Nanobody substitutions against ribosomal protein uL10

The target is large ribosomal subunit protein uL10 from Entomospira, possibly a single domain of it: MERKIQPKKIEAAKKLVQEIGGAKDLFFTEYQGLTVKQLTTLRKELRTHDATYAVVKNSMVRAAFRELGKSDLDKYFVGTSAIMFTHGEESGPAAKALTTFAKENKALVVKGGYVGGEEYDANAVISYSQLPTRIDLIAMLARTLNEPVAQFARALQAVADQKEA

The starting nanobody, numbered sequentially along its chain: QVQLQESGGGLVQAGGSLRLTCALSERSDSILLIGWFRQPPGKEREFVASLNPRSGSTHYTDSVKGRFTISRDNAENTLYLQMNSLKTEDTAVYYCAAMYLRRYGSGSYDPYWGQGTQVTVSS

Structure prediction before any mutation:
């Protein structure tokens, strides 16, 4: 049974498809409980990192994802949904700003992302937002050849991240 | 499982050129950093060059700046190291390496290495 979509909803979904297609990466959030002031502050902060933050209706996102062949991402759009769209060369600073804000404002929940054409769960977004410096990543790689335990470099990186706080 | 395979090594006279190739078994945009390391005879492995596949940013150790160029072919999922003006101190086993972000579960960083290709620069 096909349900005819209203023209206004079709136009909104088409606009969302264009915004998704023009973005570098997508980050999915639930924002219920944020005040208008908190949301305004978040939008301002993300804009400094070449990112925009848009409240979305789940039905519009479902229509947009269906058009784009990304219906497997629909699972992130339950409740009060918003998307951060990144536009710059790197999404790391925007992702860090988003996850830092979520840590300080518990009403904002980061649920996942679509980064570099790949689905990220919430833990992966957090790890992405806390990316080690290039020097730390190089050090982590170098240590895996010299260690008797396969995961030793990852443990040292976690300790190094703590020291940077 | 990600596999990396180097090729293009060999014997070359000082001042010469070689191009190393690293083929990656999986195409993935979750690669955080990819690059080249080398292990000179009797020395520890050292960093040579890196590329951020998302931004295209590159970085080189000082001893190879201006002589080596790292590049990537996304269509063929291949990393290159163009080595010009080779010196005898460039003699080493060259390794391709990549750091991946695990997209599900712990969000951990997963390193992968190739088996290496020998480069020998004769005087």
């Amino acid at each position: 049974m096909e349900r005819k979509i209203q023209p206004k909803k079709i136009e909104a979904a088409k606009k969302l498809v264009q915004e998704i297609g023009g973005a570098k990466d997508l980050f999915f959030t639930e924002y219920q409980g944020l005040t208008v002031k908190q949301l305004t502050t978040l939008r301002k902060e993300l804009r400094t990192h070449d990112a925009t933050y848009a409240v979305v209706k789940n039905s519009m996102v479902r229509a947009a994802f269906r058009e784009l062949g990304k219906s497997d991402l629909d699972k992130y759009f339950v409740g009060t949904s918003a998307i951060m769209f990144t536009h710059g060369e790197e999404s790391g600073p925007a992702a860090k700003a988003l996850t830092t804000f979520a840590k300080e404002n518990k009403a904002l929940v980061v649920k996942g992302g679509y980064v570099g054409g790949e689905e990220y769960d919430a833990n992966a977004v957090i790890s992405y937002s806390q990316l080690p410096t290039r020097i730390d990543l190089i050090a982590m790689l170098a240590r895996t050849l010299n260690e008797p335990v396969a995961q030793f470099a990852r443990a040292l990186q976690a300790v190094a991240d703590q020291k940077e706080a | 499982q990600v596999q990396l395979q180097e090729s293009g090594g060999g014997l070359v006279q000082a001042g010469g050129s070689l191009r190393l190739t690293c083929a990656l078994s999986e195409r993935s945009d979750s690669i955080l950093l990819i690059g080249w390391f080398r292990q000179p005879p009797g020395k520890e492995r050292e960093f040579v060059a890196s590329l951020n596949p998302r931004s295209g940013s590159t970085h080189y150790t000082d001893s190879v700046k201006g002589r080596f160029t790292i590049s990537r072919d996304n269509a063929e999922n291949t990393l290159y190291l163009q080595m010009n003006s080779l010196k005898t101190e460039d003699t080493a086993v060259y390794y391709c390496a990549a750091m991946y972000l695990r997209r599900y579960g712990s969000g951990s960083y997963d390193p992968y290495w190739g088996q290496g290709t020998q480069v020998t620069v004769s005087s």

All structures and binding effects here are computed, not measured.

1. Q: With the starting nanobody as the template, what comes of changing arginine 27 to tyrosine and glycine 105 to alanine? A: Predicted binding is reduced, and no reliable pose emerges. Arg27 in CDR1 has no lasting target contact, while Gly105 in CDR3 hydrogen-bonds through its backbone to the target's Asp121 and Asn123. An added methyl may disturb that fit, though either substitution could be responsible.

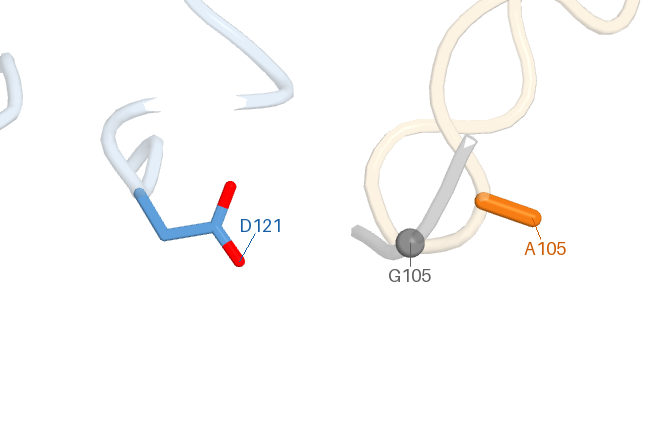
Glycine 105 to alanine beside the target's Asp121, with the old residue gray, the new one orange and the target's residues blue. In every panel, a dashed line is a polar contact in that particular model; the text counts only contacts that most of the models share.

2. Q: What does methionine 99 to valine do in CDR3? A: Predicted binding is much weaker. Met99 rests against the target's Met140 and Leu141, and the candidate cannot be placed with confidence. Valine, though hydrophobic, is probably too short to fill that space.

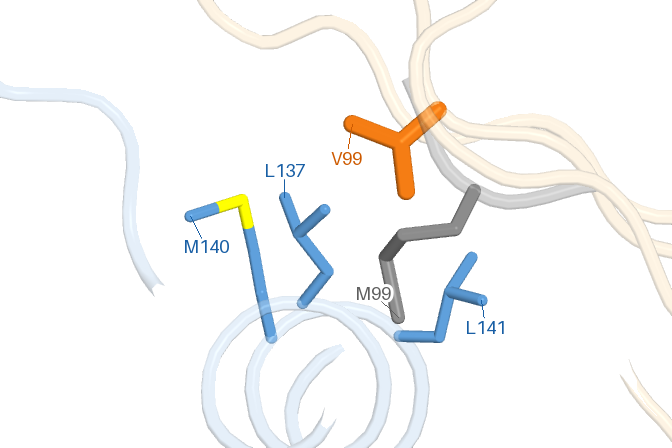
Methionine 99 to valine, with the target's Leu137, Met140 and Leu141.

3. Q: How about arginine 54 to leucine with alanine 98 to phenylalanine? A: The candidate scores far below the template and has no dependable pose. Arg54 in CDR2 forms a salt bridge with the target's Asp25, near its Lys24, while Ala98 in CDR3 only grazes its Leu141. The lost charge pair or the bulky new ring could be the cause.

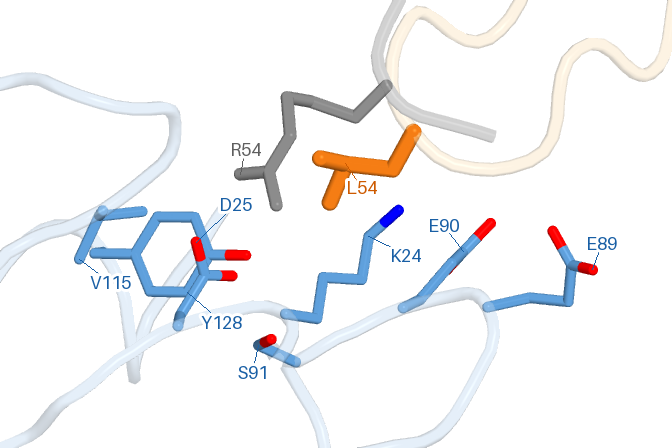
Arginine 54 to leucine, overlaid on the template's pose near the target's Lys24, Asp25 and Glu90.

4. Q: What follows from aspartate 29 to leucine and tyrosine 104 to glycine? A: Predicted binding is sharply reduced. Asp29 in CDR1 lies against the target's Gly116, and Tyr104 in CDR3 touches its Glu119 and Asp121, hydrogen-bonding to the former. The candidate's placement is uncertain; leucine may suit this polar edge poorly, or glycine may loosen the loop.

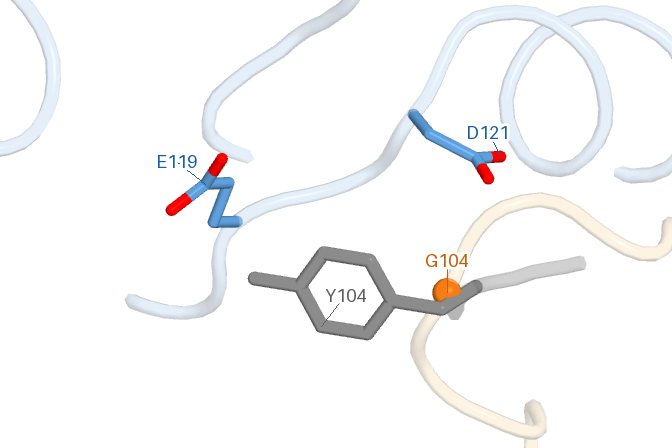
Tyrosine 104 to glycine, overlaid on the template's pose beside the target's Glu119 and Asp121.

5. Q: How does serine 50 to proline fare in CDR2? A: Much weaker binding is predicted, without a trustworthy pose. Ser50 only brushes the target's Arg134 and Ile138, so its contacts explain little. Proline may distort the backbone leading into the loop.

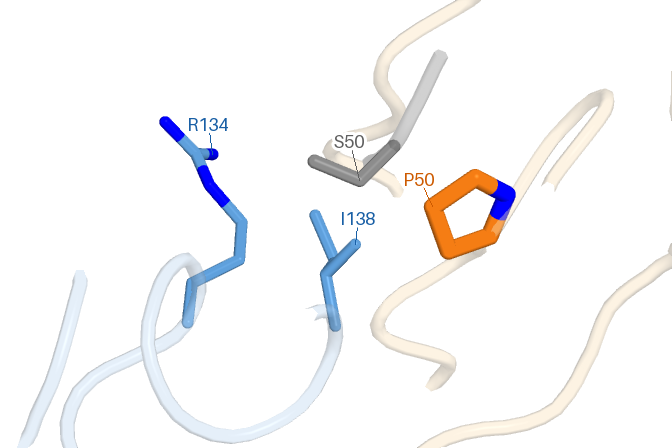
Serine 50 to proline, with the target's Arg134 and Ile138.

6. Q: And proline 111 to glutamine in CDR3? A: This candidate scores far below the template. Pro111 sits against the target's Thr144 and Arg154, and no convincing pose is found with glutamine. The rigid ring plausibly supplies both packing and loop shape.

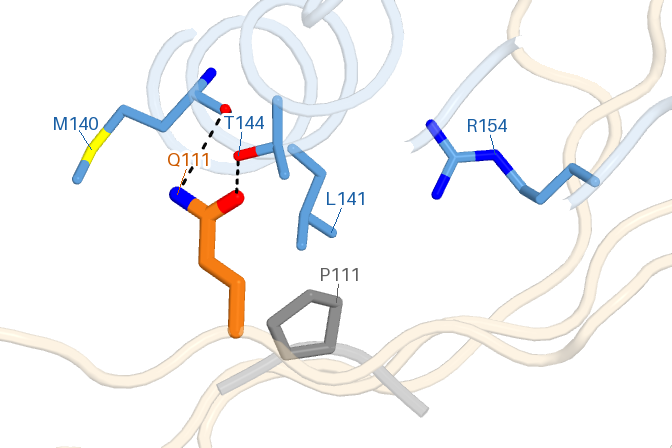
Proline 111 to glutamine, with the target's Met140, Leu141, Thr144 and Arg154.

7. Q: What happens with leucine 33 to glutamate and tyrosine 104 to serine? A: Predicted binding is improved, and this candidate becomes the template. Glu33 in CDR1 keeps leucine's contact with the target's Leu137 and adds packing and a salt bridge with its Arg134, which the binder's Ser57 now hydrogen-bonds to. Ser104 gives up tyrosine's hold on the target's Glu119 and only skims Asp121. The binder also loses Asp29's contact with Gly116 and Ser55's hydrogen bond to Glu90. The new charge pair is a likely benefit, but neither substitution is tested alone.

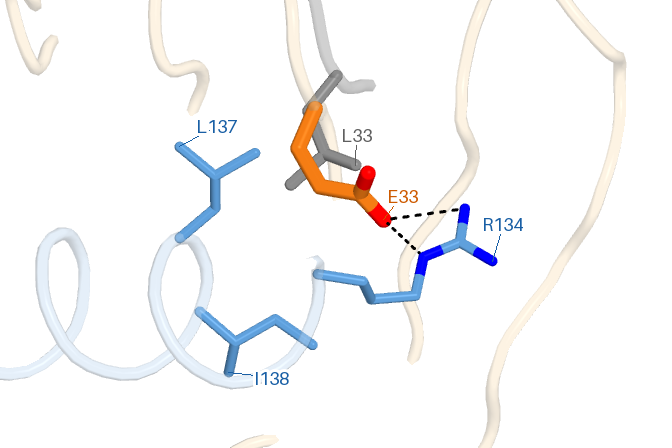
Leucine 33 to glutamate, with the target's Arg134, Leu137 and Ile138.

8. Q: What is the effect of leucine 32 to alanine with methionine 99 to valine? A: Predicted binding is greatly reduced, and the pose is unresolved. Leu32 in CDR1 meets the target's Leu131 and Leu137, and Met99 its Met140 and Leu141. Both substitutions trim hydrophobic side chains, but valine alone is already costly in candidate 2, so alanine's share is unknown.

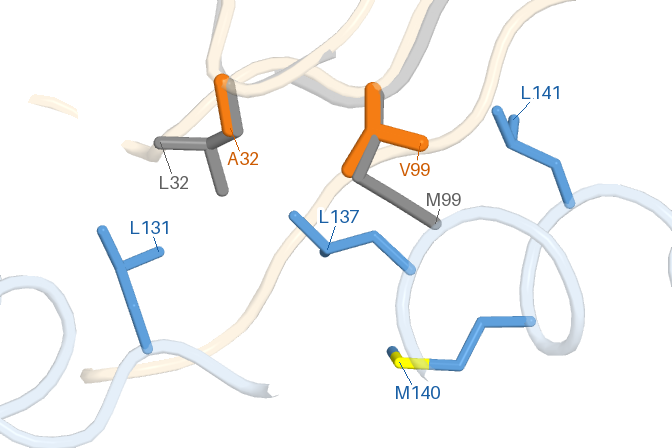
Leucine 32 to alanine and methionine 99 to valine, overlaid on the template's pose near the target's Leu131, Leu137, Met140 and Leu141.

9. Q: What does aspartate 29 to serine bring? A: Predicted binding is stronger, making this the new template. Asp29 has come to lie against the target's Glu118, a like charge. Serine instead hydrogen-bonds to Glu118, Tyr120 and the backbone of Val115, and touches Gly116; the binder's Ser55 also regains its bond to the target's Glu90. A small neutral hydroxyl apparently relieves repulsion while supplying bonds that leucine's side chain could not.

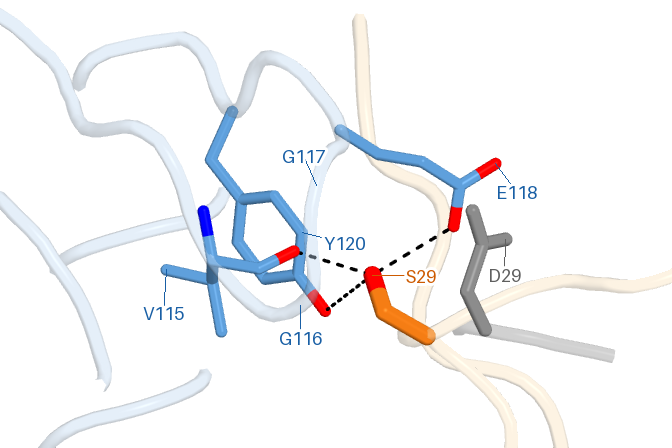
Aspartate 29 to serine, with the target's Val115, Gly116, Glu118 and Tyr120.

10. Q: What about serine 55 to aspartate and serine 106 to asparagine? A: The candidate scores above the template and replaces it. In CDR2, Asp55 trades serine's hydrogen bond to the target's Glu90 for a nearby like charge. In CDR3, Ser106 lightly touches the target's Asn123 and Ser127, and Asn106 only the former. The binder also loses Ser29's backbone bond to Tyr120 and the packing of Glu33 and His59 against Arg134. These contacts do not explain the gain.

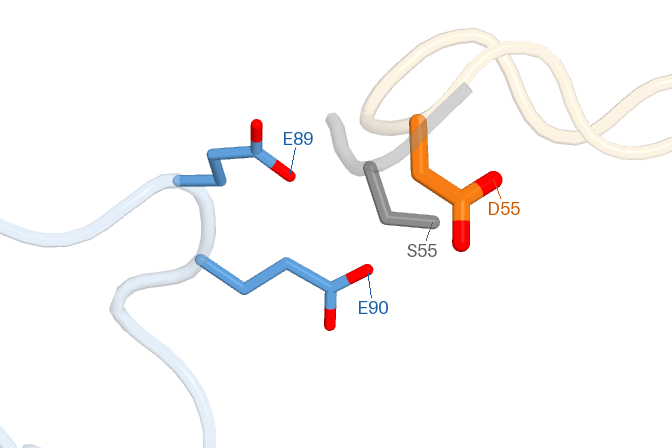
Serine 55 to aspartate, with the target's Glu89 and Glu90.

11. Q: How does tyrosine 109 to asparagine affect CDR3? A: Predicted binding is far weaker, with no settled pose. Tyr109 lies against the target's Pro132 and Met140, a nonpolar surface that a small amide probably cannot cover.

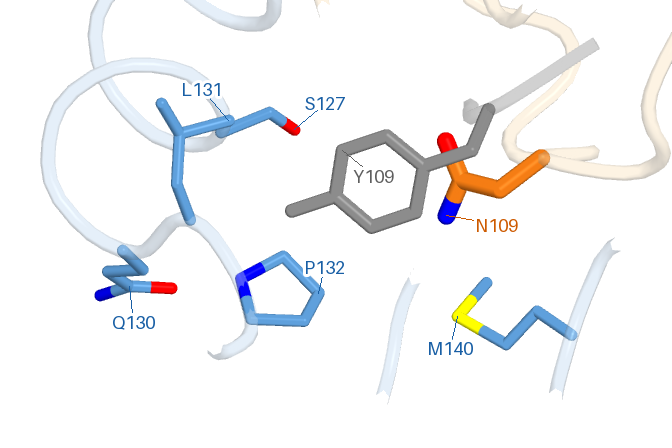
Tyrosine 109 to asparagine, overlaid on the template's pose near the target's Ser127, Pro132 and Met140.

12. Q: What results from serine 28 to tyrosine in CDR1? A: Predicted binding is greatly reduced. Ser28 hydrogen-bonds to the target's Glu118, whereas tyrosine finds no stable partner. Neighboring Ser29 also loses its contacts with the target's Val115 and Gly116 and its backbone bond to Glu118, suggesting that the large ring displaces this part of the loop.

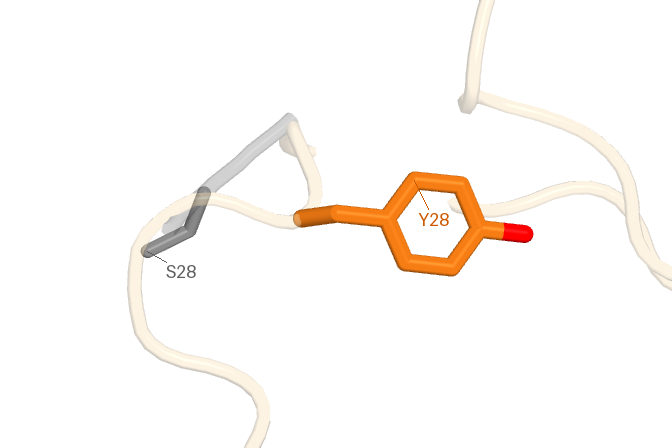
Serine 28 to tyrosine, with the old binder overlaid on the new pose and no target residue near enough to draw.

13. Q: Where do asparagine 52 to glutamate and serine 104 to histidine lead? A: The candidate scores far below the template. Glu52 in CDR2 turns a glancing contact with the target's Arg134 into a salt bridge, and His104 exchanges a faint touch on Asp121 for packing against Glu119 and a hydrogen bond to its backbone. The binder's Ser29 and Ser30 gain contacts and Asp55 is no longer close to Glu90, but Leu32 leaves the target's Leu137 and Phe37 leaves its Ala142. Lost hydrophobic packing may outweigh the gains, though the cause is uncertain.

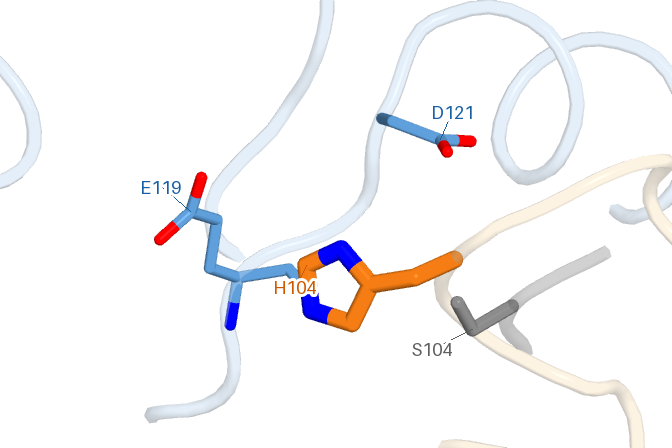
Serine 104 to histidine, with the target's Glu119 and Asp121.

14. Q: What if leucine 32 to alanine accompanies arginine 103 to lysine? A: Much weaker binding is predicted, and no credible pose remains. Leu32 covers the target's Leu131 and Leu137. Arg103 in CDR3 forms a salt bridge with its Glu118, rests on Tyr120 and hydrogen-bonds to the backbone of Glu119 and Asp121. Lysine keeps the charge but lacks arginine's flat, multiply bonding tip; either substitution could account for the drop.

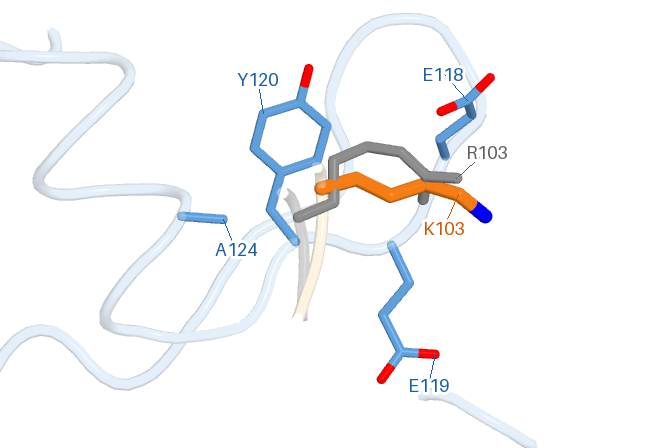
Arginine 103 to lysine, with the target's Glu118, Glu119, Tyr120 and Ala124.

15. Q: How does glycine 107 to arginine turn out? A: Predicted binding is sharply reduced, leaving the pose in doubt. Gly107 in CDR3 hydrogen-bonds through its backbone to the target's Ser127, a close approach that probably leaves no room for a long side chain.

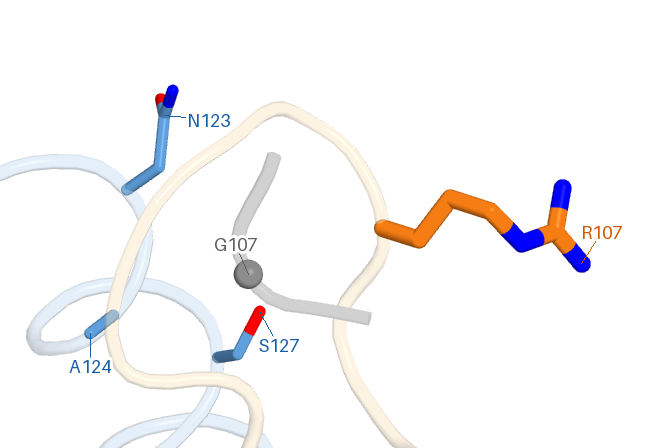
Glycine 107 to arginine, overlaid on the template's pose near the target's Asn123, Ala124 and Ser127.

16. Q: What comes of serine 50 to leucine? A: The candidate scores far below the template and lacks a reliable pose. Ser50 by now hydrogen-bonds to the target's Arg134 and sits against its Ile138. Leucine removes the hydroxyl and adds bulk; together with the proline result, this suggests a site suited to a small polar residue.

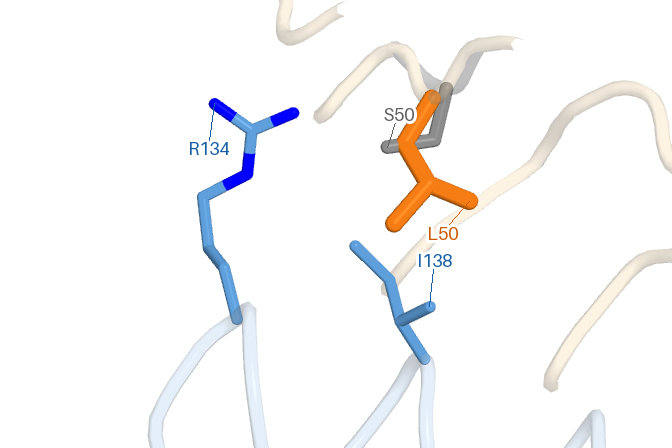
Serine 50 to leucine, overlaid on the template's pose beside the target's Arg134 and Ile138.

The best design is candidate 10, which carries Ser29, Glu33, Asp55, Ser104 and Asn106. Its predicted binding is far stronger than the starting nanobody's, with moderate confidence in the modelled interface: QVQLQESGGGLVQAGGSLRLTCALSERSSSILEIGWFRQPPGKEREFVASLNPRDGSTHYTDSVKGRFTISRDNAENTLYLQMNSLKTEDTAVYYCAAMYLRRSGNGSYDPYWGQGTQVTVSS

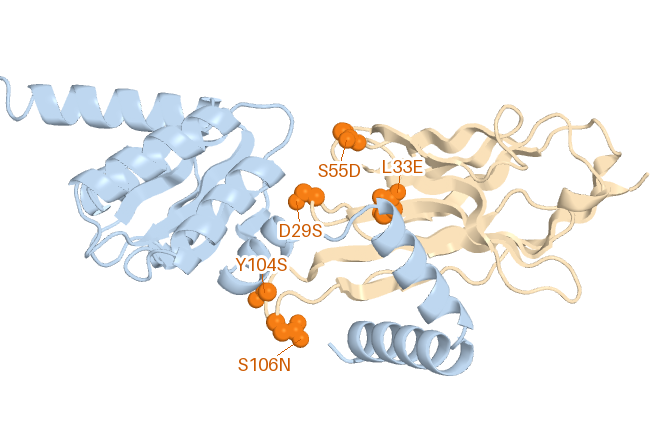
The final complex, with the target pale blue, the binder pale orange and the side chains that differ from the start as orange spheres.

The predictions favor a binder that covers the target's nonpolar surface from Leu131 to Leu145, using Leu32, Met99, Tyr109 and Pro111, along with framework Phe37, Phe47 and Trp113. Around the target's Arg134 they favor Ser50, Ser57 and an acidic residue at 33, although that glutamate appears only with a second substitution. Near the target's Glu118 they favor small hydroxyl side chains at 28 and 29, plus Arg103. Glycines at 105 and 107 appear to let the binder's backbone reach the target's Asp121, Asn123 and Ser127.

The predictions argue against shortening Met99 or Tyr109, replacing Pro111 with glutamine, adding bulk at 28, 50 or 107, and placing proline at 50 or aspartate at 29. Extra polar contacts do not guarantee stronger predicted binding, particularly when hydrophobic packing is lost alongside them.